Student: The target is a resolvase/invertase-type recombinase catalytic domain-containing protein from the Patescibacteria group: MENKNNNALVYARVGTGKQCGKSESIVGQIRSCSKQAEKDGYIVAEKISDSGSANNIRRLGLKKLIDSVRKNKIGMVYVRDHSRLSRNLGDYVSLLNLFAKHEVELRIVKKN

The starting antibody Fv, numbered sequentially along each chain, is: VH: EVQLLESGGDLIQPGGSLRLSCAASGVDFSLATMSWVRQAPGKGLEWVSIIEPGDETNYADSVKGRFTISRDNSKNTLYLQMHSLRAEDTAVYYCARYRSVTGMFVWGKGTTVTVSS VL: DIVMTQSPSFLSASVGDRVTITCRASQGIIGYLAWYQQKPGKAPKLLIQAARTLQSGVPSRFSGSGSGTEFTLTISSLQPEDFATYYCQQYFDDILTFGQGTKVEIK

Predicted structure:
């Protein structure tokens, strides 16, 4: 039986990397993702952000996201790109598996 | 449980038009991402089109400009409108529930489209 | 489009054999790769998500590995019911693509 939770979480992150061009601000990421979520028919229940290096495994925002997934509070996560969640493949696969277990979907919000 | 049932497949001449339907149950259809995938006789799977909850769509290059995916959330029904059909469009067409973290999760039984003179 | 290339296209093996199927993506897809099994006359069945996560109800003899551009599906001890065609599929991009398939015959 498929979970029909219409609450969404928007996750944004900025880091210290310089090689991939100009980083979008946390405010910009949250705004873009929130607009997409509302257009899709979701209620934006949580807006969460982290600041720090992609190699920093102690991310308070990511912990809040994981907690919301485990407690079945949300049905969808919106991010601007895959790297916002993790650059470590093992951690990323673990997140995808957790999302699947709790019937949480993930959407990458691309530029217009 | 998600269940998907396709219909509308037929024998049609090149250049003709056809609309496929997929009745869905066991899913909040308005929040679902849905897809069409086809398989020509004796060939592999080919993704055709996808529609997102907000009705954003995308298409394989082989069908762009000829096929239109759409849905009616009040009827829990997905559609594929096909125009300018060609012999290479001959295939079984599957409706699929797309899950972003697993890929396509549930597949229908398929409906057969044959394009022949 | 991200091109998915499977090898081999066809293989024949005996019950109990270890079978390995490979899938190569034309660009990095992280781990957004699914493996499907399709038996004649049936719709495809999801075996593995996220490159390596076995779906519920799928026998433990199936496993997946790889990341980035190179992926493998392994059947550790082939059984008669494993006769099927296997497909990899990337779901990294909005345009989804499948490998051409690998047909496995049991001898």
């Amino acid at each position: 039986m498929e979970n029909k939770n219409n609450n969404a979480l928007v996750y944004a992150r900025v880091g210290t990397g310089k090689q991939c061009g100009k980083s979008e601000s946390i405010v910009g990421q949250i705004r873009s993702c929130s607009k997409q979520a509302e257009k899709d028919g979701y209620i934006v229940a949580e807006k969460i952000s982290d600041s720090g290096s992609a190699n920093n495994i102690r991310r308070l925002g990511l912990k809040k996201l994981i907690d919301s997934v485990r407690k079945n509070k949300i049905g969808m996560v919106y991010v601007r790109d895959h790297s916002r969640l993790s650059r470590n493949l093992g951690d990323y696969v673990s997140l995808l598996n957790l999302f699947a277990k709790h019937e949480v979907e993930l959407r990458i919000v691309k530029k217009n | 449980e998600v269940q998907l049932l396709e219909s509308g497949g037929d024998l049609i001449q090149p250049g003709g038009s056809l609309r496929l339907s997929c009745a869905a149950s066991g899913v909040d259809f308005s929040l679902a991402t849905m897809s069409w995938v086809r398989q020509a006789p004796g060939k592999g799977l080919e993704w055709v089109s996808i529609i997102e909850p907000g009705d954003e769509t995308n298409y394989a290059d082989s069908v762009k400009g000829r096929f239109t995916i759409s849905r009616d959330n009040s009827k829990n029904t997905l559609y594929l409108q096909m125009h300018s059909l060609r012999a290479e469009d001959t295939a079984v067409y599957y409706c699929a529930r797309y899950r972003s973290v697993t890929g396509m999760f549930v597949w229908g039984k398929g409906t057969t489209v044959t394009v022949s003179s | 489009d991200i091109v998915m290339t499977q090898s081999p296209s066809f293989l024949s093996a005996s019950v109990g054999d270890r079978v390995t199927i490979t899938c190569r993506a034309s660009q990095g897809i992280i781990g957004y790769l699914a493996w499907y099994q399709q038996k004649p006359g049936k719709a495809p069945k999801l075996l593995i998500q996220a490159a390596r996560t076995l779906q519920s109800g799928v026998p433990s003899r199936f496993s997946g590995s790889g990341s980035g551009t190179e992926f493998t599906l392994t059947i550790s001890s082939l059984q008669p019911e494993d006769f099927a065609t296997y497909y990899c599929q990337q779901y990294f991009d909005d345009i989804l693509t499948f490998g051409q398939g690998t047909k496995v015959e049991i001898k």

Tutor: All structures and binding effects here are predicted rather than measured.

Student: The first candidate makes heavy-chain D28->N and light-chain R52->H, where the old residues rest against target K4 and V93, respectively. Is that positive, negative or null for affinity?

Tutor: Null, by prediction, so the starting design remains the reference. N28 keeps target K4 and adds hydrogen bonds with target E2 and N6, while H52 makes no lasting contact. Gains and losses may cancel.

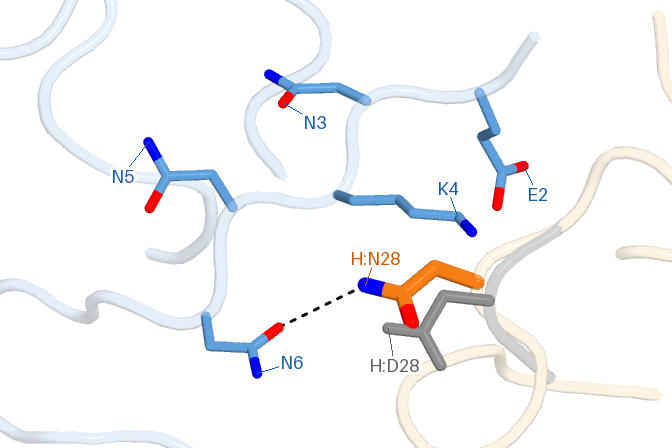
Heavy-chain D28->N near target E2, K4 and N6, with the old side chain gray, the new one orange and target residues blue. Only one of the repeated predictions is pictured each time, with dashes for its possible hydrogen bonds; some don't hold up in repeat predictions, and the text doesn't count them.

Student: Are heavy-chain P53->F and V101->L with light-chain Y32->L harmful or helpful? P53 touches target D40, V101 sits against target L96, F99 and A100, and Y32 lies against target H82, Y92 and L96, hydrogen-bonding to H82 and Y92.

Tutor: Very harmful in the prediction, with no reliable binding arrangement. Losing the tyrosine's hydrogen bonds or crowding the hydrophobic patch could be responsible, but the effects cannot be separated.

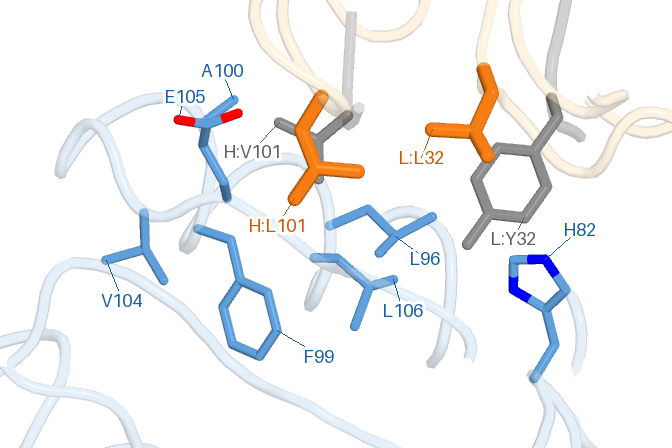
Heavy-chain V101->L and light-chain Y32->L near target H82, L96, F99 and A100.

Student: Heavy-chain E56 forms a salt bridge with target R107, and heavy-chain S100 hydrogen-bonds to target E105 and L106. Light-chain I30 touches target H82, L89 and Y92. Would E56->D, S100->R and I30->L outcompete the reference?

Tutor: No, the candidate is predicted to lose. D56 keeps target R107 and reaches Q36 and K39, but approaches the like-charged D40. R100 loses target L106, and L30 retains only target H82. Those losses and the repulsion plausibly outweigh the gains.

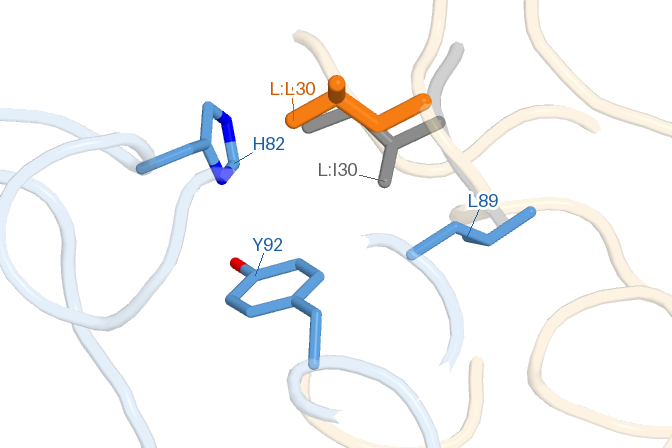
Light-chain I30->L beside target H82, L89 and Y92.

Student: How do heavy-chain D28->A, E52->Y and N58->Y rate? D28 meets target K4, E52 grazes target R107, and N58 has no stable partner.

Tutor: Positive, the prediction says, and this becomes the reference. A28 still meets target K4, Y52 lies against target R107, and Y58 remains unengaged. An aromatic ring suits arginine's flat, charged end, which may explain the gain, though Y52 is not tested alone.

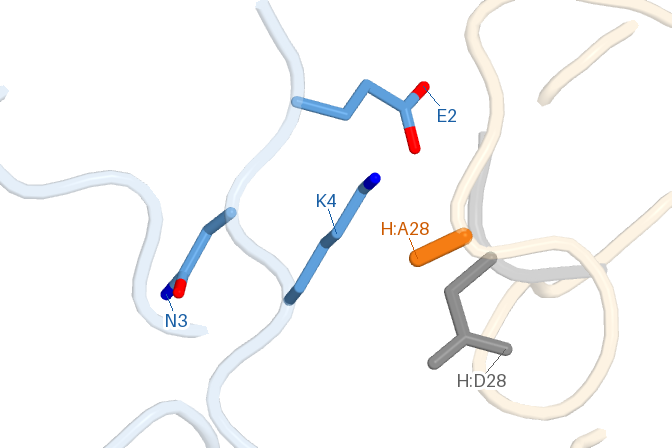
Heavy-chain D28->A beside target E2, N3 and K4.

Student: Do heavy-chain G54->E and Y58->S with light-chain F92->S help or harm? G54 skims target K39 and D40, Y58 is free, and F92 leans on target H82.

Tutor: They do great predicted harm, leaving the complex without a dependable structure. Glutamate might crowd or repel target D40, and the serines give up aromatic rings.

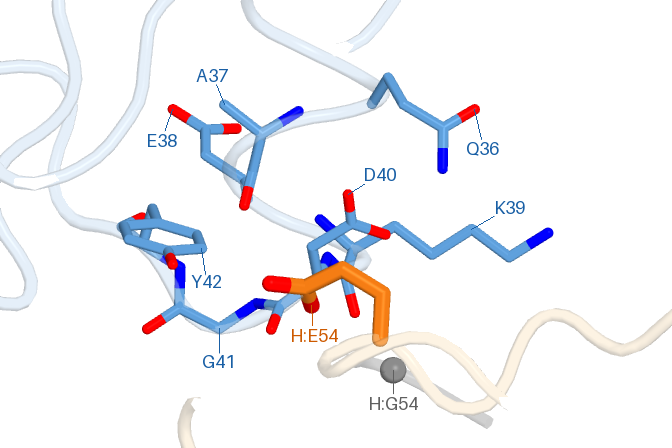
Heavy-chain G54->E, overlaid on the reference pose, near target K39 and D40.

Student: Would heavy-chain G54->Y and V101->M beat the reference? G54 lies just beside target K39 and D40, while V101 now contacts target L96, F99, A100, E105 and L106.

Tutor: No, they are expected to lose badly, and their placement is uncertain. Both positions have now fared poorly with two larger residues, so space may be tight at either.

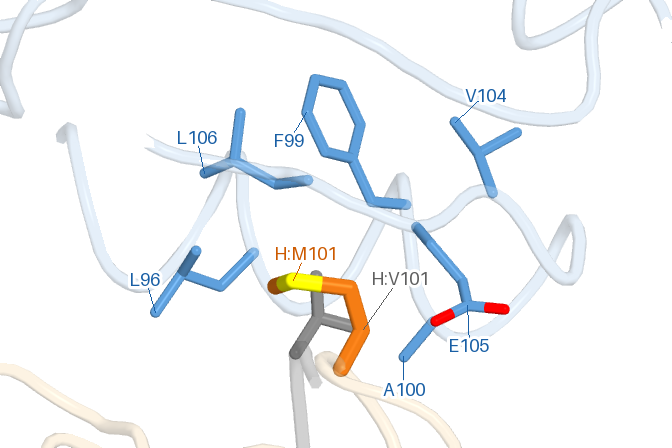
Heavy-chain V101->M among target L96, F99, A100, E105 and L106.

Student: How would you rate light-chain I30->L and R52->L? I30 currently touches target H82 and Y92, and R52 touches target V93.

Tutor: Positive for predicted affinity, and both carry forward. L30 keeps the same partners, while L52 only brushes target V93. Leucine may suit that greasy neighbor better than a charged arginine, but the contacts show no clear gain. I30->L also appeared in a losing candidate, so its own value is unclear.

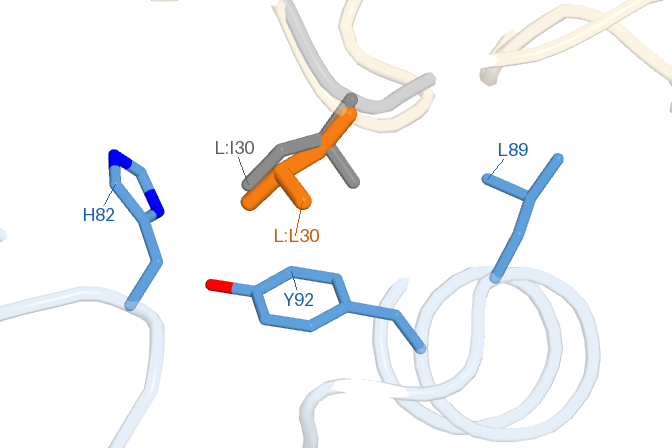
Light-chain I30->L next to target H82, L89 and Y92.

Student: Are heavy-chain A28->T, T33->D and Y98->V harmful or helpful? A28 contacts target K4, and the other two only graze target E105.

Tutor: Helpful, as modelled, giving a new reference. T28 keeps target K4, V98 still grazes target E105, and D33 puts a negative charge near that glutamate, normally a liability. Heavy-chain R99 shifts a salt bridge from target E105 to E103, and light-chain L30 reaches target L89, though light-chain Y32 loses its hydrogen bond to target H82. The benefit may come from this resettling.

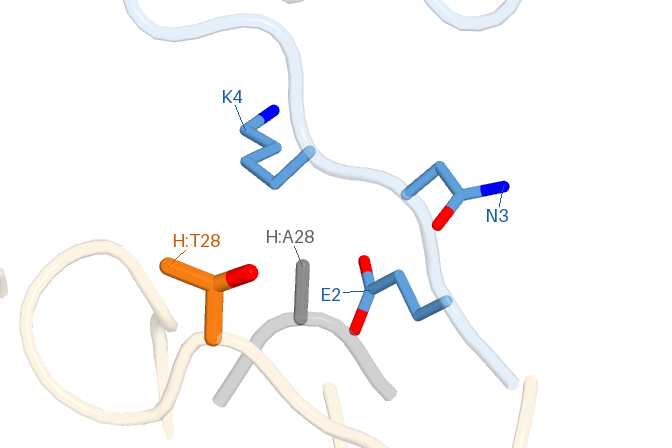
Heavy-chain A28->T near target E2, N3 and K4.

Student: Heavy-chain T28 sits against target K4, and light-chain L52 now rests on target V93 and N97. Would T28->S with L52->K outcompete the reference?

Tutor: No, a heavy loss is predicted, with no trustworthy pose. Position 28 accepts varied residues, which casts suspicion on lysine beside target V93. Yet arginine was workable there, so charge alone is an incomplete explanation.

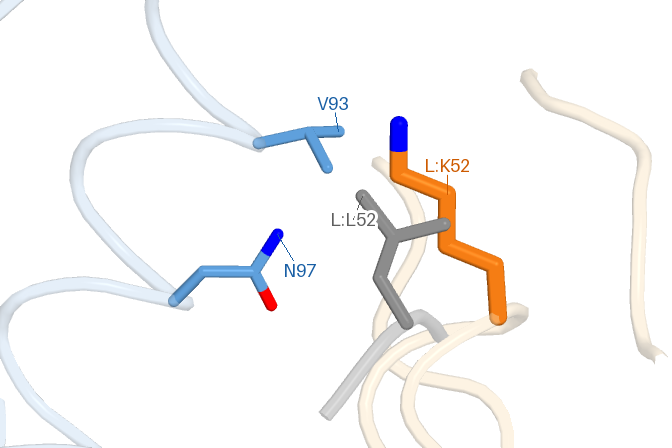
Light-chain L52->K beside target V93 and N97.

Student: Neither heavy-chain T102 nor light-chain L96 holds a steady contact with the target. Are T102->S and L96->H positive, negative or null?

Tutor: Positive, according to the prediction, and the reference takes both. S102 just reaches target A100, H96 stays out of contact, and heavy-chain Y58 gains a hydrogen bond to target K110. The effect is probably indirect, perhaps through how the loops sit.

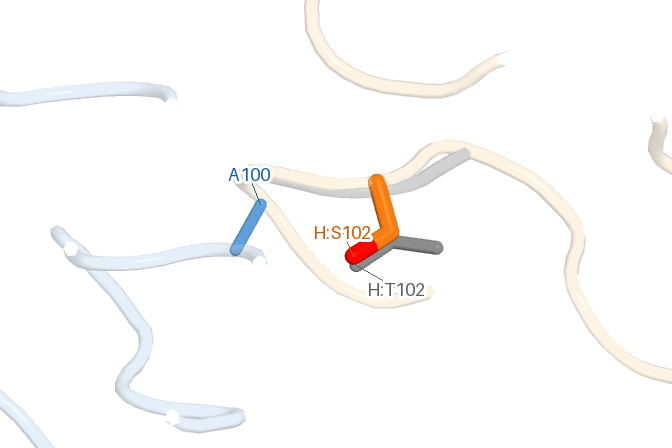
Heavy-chain T102->S near target A100.

Student: Do heavy-chain D33->R with light-chain Y32->F and Q49->Y harm or help? D33 is near target E105, Y32 contacts target H82, Y92 and L96 with a hydrogen bond to Y92, and Q49 touches target A100.

Tutor: They harm the modelled complex. R33 removes the like-charge pairing and hydrogen-bonds to the backbone of target L106, while Y49 keeps target A100. F32 preserves the ring's contacts but lacks the hydroxyl that bonded to target Y92. That loss may matter, as may heavy-chain Y58 releasing target K110.

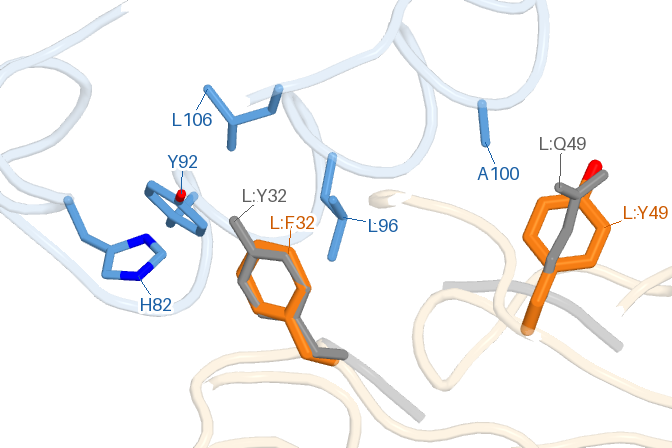
Light-chain Y32->F and Q49->Y with target H82, Y92, L96 and A100.

Student: Would heavy-chain S30->T and L31->K with light-chain L52->Y win against the reference? S30 skims target D40, L31 nestles among target K4, N6, G41 and Y42, and L52 meets target V93 and N97.

Tutor: No, they are predicted to fall far behind. T30 is unengaged, and Y52 keeps target V93 but loses N97. K31 hydrogen-bonds to target N6 and G41 and retains Y42, but loses K4. Heavy-chain G26 also loses its backbone bond to target E2. New polar bonds apparently cannot replace the leucines' fit.

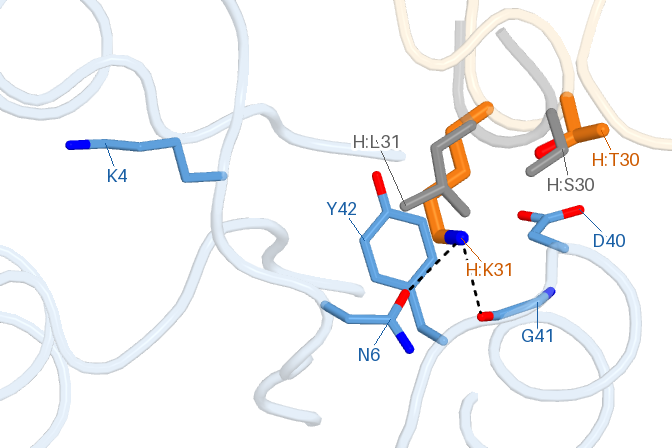
Heavy-chain L31->K and S30->T near target K4, N6, D40, G41 and Y42.

Student: How do heavy-chain E56->G with light-chain Y32->S and D94->V rate? E56 and D94 form salt bridges with target R107 and K110, respectively, and Y32 spans target H82, Y92 and L96.

Tutor: Negative for expected affinity. Both salt bridges disappear, and S32 scarcely reaches target L96. Giving up charge pairing and aromatic contact together is the likely cost.

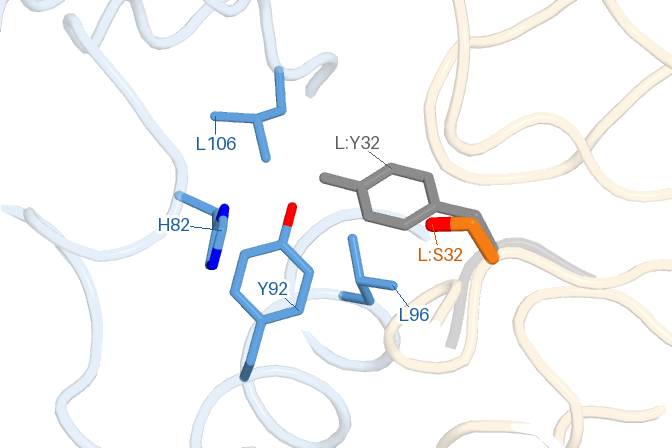
Light-chain Y32->S near target H82, Y92 and L96.

Student: Are heavy-chain S30->L with light-chain T53->L and F92->K harmful or helpful? S30 brushes target D40, T53 hydrogen-bonds to target N97 and touches K101, and F92 contacts target H82.

Tutor: Neither; the prediction is roughly neutral, so the reference stays. Heavy-chain L30 still brushes target D40, and K92 still contacts target H82. L53 loses the side-chain bond to target N97, but keeps the backbone bond and adds contact with target A100, possibly an even trade.

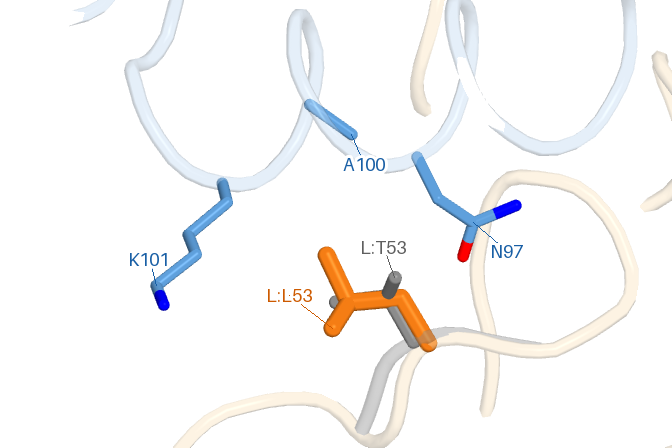
Light-chain T53->L beside target N97, A100 and K101.

Student: Would heavy-chain G26->R with light-chain G31->R and Y32->G outcompete the reference? G26 bonds backbone to backbone with target E2, G31 skims target V93 and L96, and Y32 covers target H82, Y92 and L96.

Tutor: No, the predicted loss is large, and no convincing complex emerges. Arginines may not fit where glycines sat, and removing the tyrosine ring probably leaves a gap.

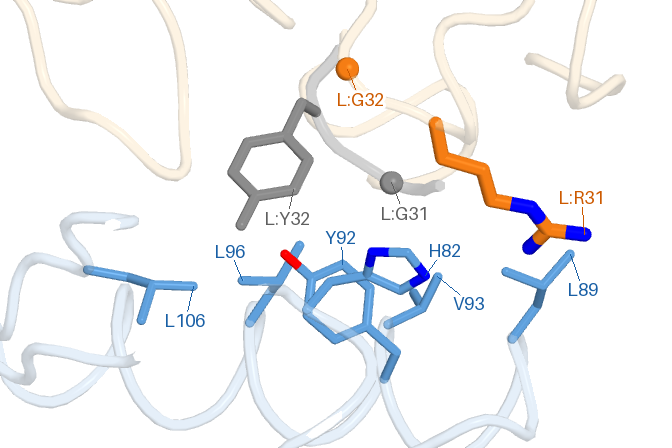
Light-chain Y32->G and G31->R near target H82, Y92, V93 and L96.

Student: How would you rate heavy-chain G26->M with light-chain Y32->I and T53->Y? G26 hydrogen-bonds to target E2, Y32 lies across target H82, Y92 and L96, and T53 engages target N97 and K101.

Tutor: Strongly negative, as computed. M26 only grazes target M1 and E2, and I32 keeps just target L96. Y53 rests on target V93, S94 and N97 without threonine's hydrogen bonds. Heavy-chain R97 and R99 also lose salt bridges to target E105 and E103, suggesting widespread loosening.

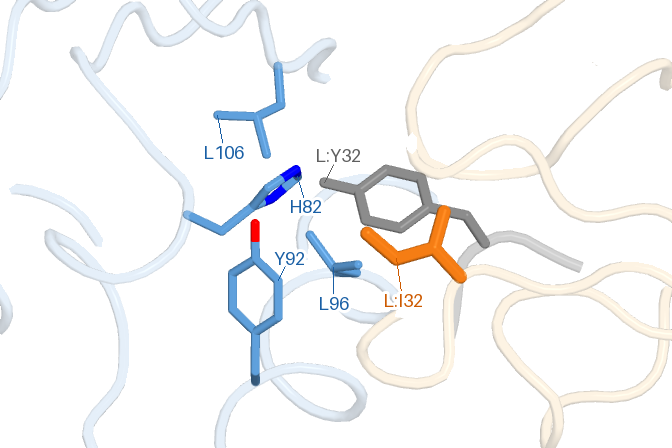
Light-chain Y32->I near target H82, Y92 and L96.

Student: Do heavy-chain G26->D and R99->N with light-chain T53->L help or harm? G26 bonds to target E2, R99 forms salt bridges with target E2 and E103, and T53 contacts target N97 and K101.

Tutor: They are predicted to harm greatly, with no credible pose. T53->L was tolerated earlier, so suspicion falls on the heavy-chain pair, which removes a positive charge and adds a negative one near target E2.

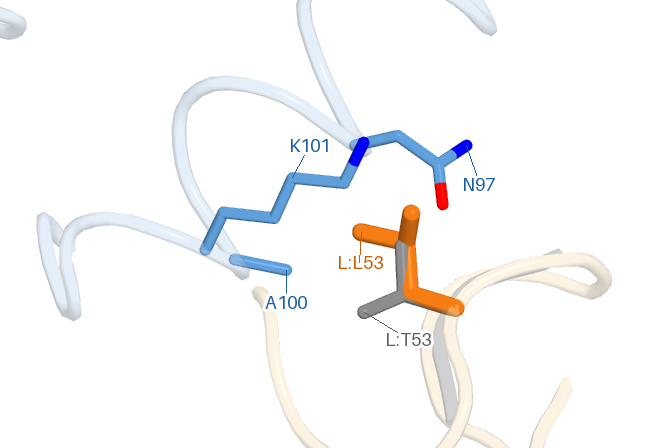
Light-chain T53->L, overlaid on the reference pose, near target N97, A100 and K101.

Student: Which design comes out best overall?

Tutor: The reference carrying heavy-chain D28->T, T33->D, E52->Y, N58->Y, Y98->V and T102->S, with light-chain I30->L, R52->L and L96->H. It is predicted to bind far better than the start, with a confidently modelled interface: VH: EVQLLESGGDLIQPGGSLRLSCAASGVTFSLADMSWVRQAPGKGLEWVSIIYPGDETYYADSVKGRFTISRDNSKNTLYLQMHSLRAEDTAVYYCARVRSVSGMFVWGKGTTVTVSS VL: DIVMTQSPSFLSASVGDRVTITCRASQGILGYLAWYQQKPGKAPKLLIQAALTLQSGVPSRFSGSGSGTEFTLTISSLQPEDFATYYCQQYFDDIHTFGQGTKVEIK

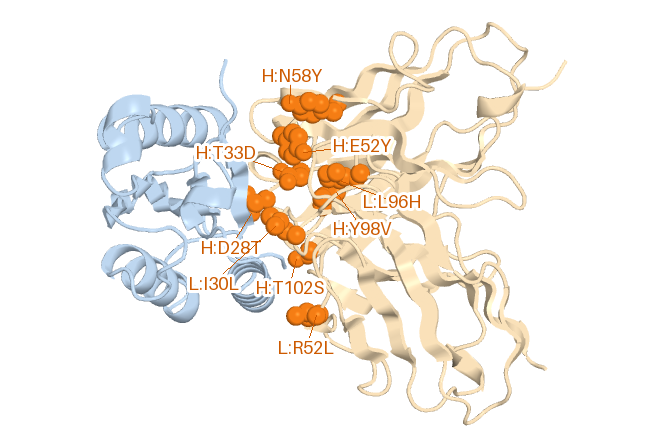
The whole final complex, with the target pale blue, the binder pale orange and side chains that differ from the start as orange spheres.

Student: What does this target want from a binder?

Tutor: The predictions favor compact hydrophobic side chains along the target helix from L89 to A100, supplied by heavy-chain V101 and light-chain L30 and L52. They also favor light-chain Y32, with its ring against target H82, Y92 and L96 and its hydrogen bond to Y92. Every candidate replacing it fares worse.

Elsewhere they favor complementary charge: heavy-chain R97 and R99 for target E2, E103 and E105, and heavy-chain E56 and light-chain D94 for target R107 and K110. Heavy-chain Y52 and Y58 support those same basic residues, heavy-chain L31 fits beside target Y42, and heavy-chain S100 hydrogen-bonds to the target strand at E105 and L106.

They argue against enlarging heavy-chain G26, G54 or V101, or stripping away salt bridges, while light-chain positions 53 and 92 allow some variation. Because substitutions always come in groups here, each single-position preference remains an inference.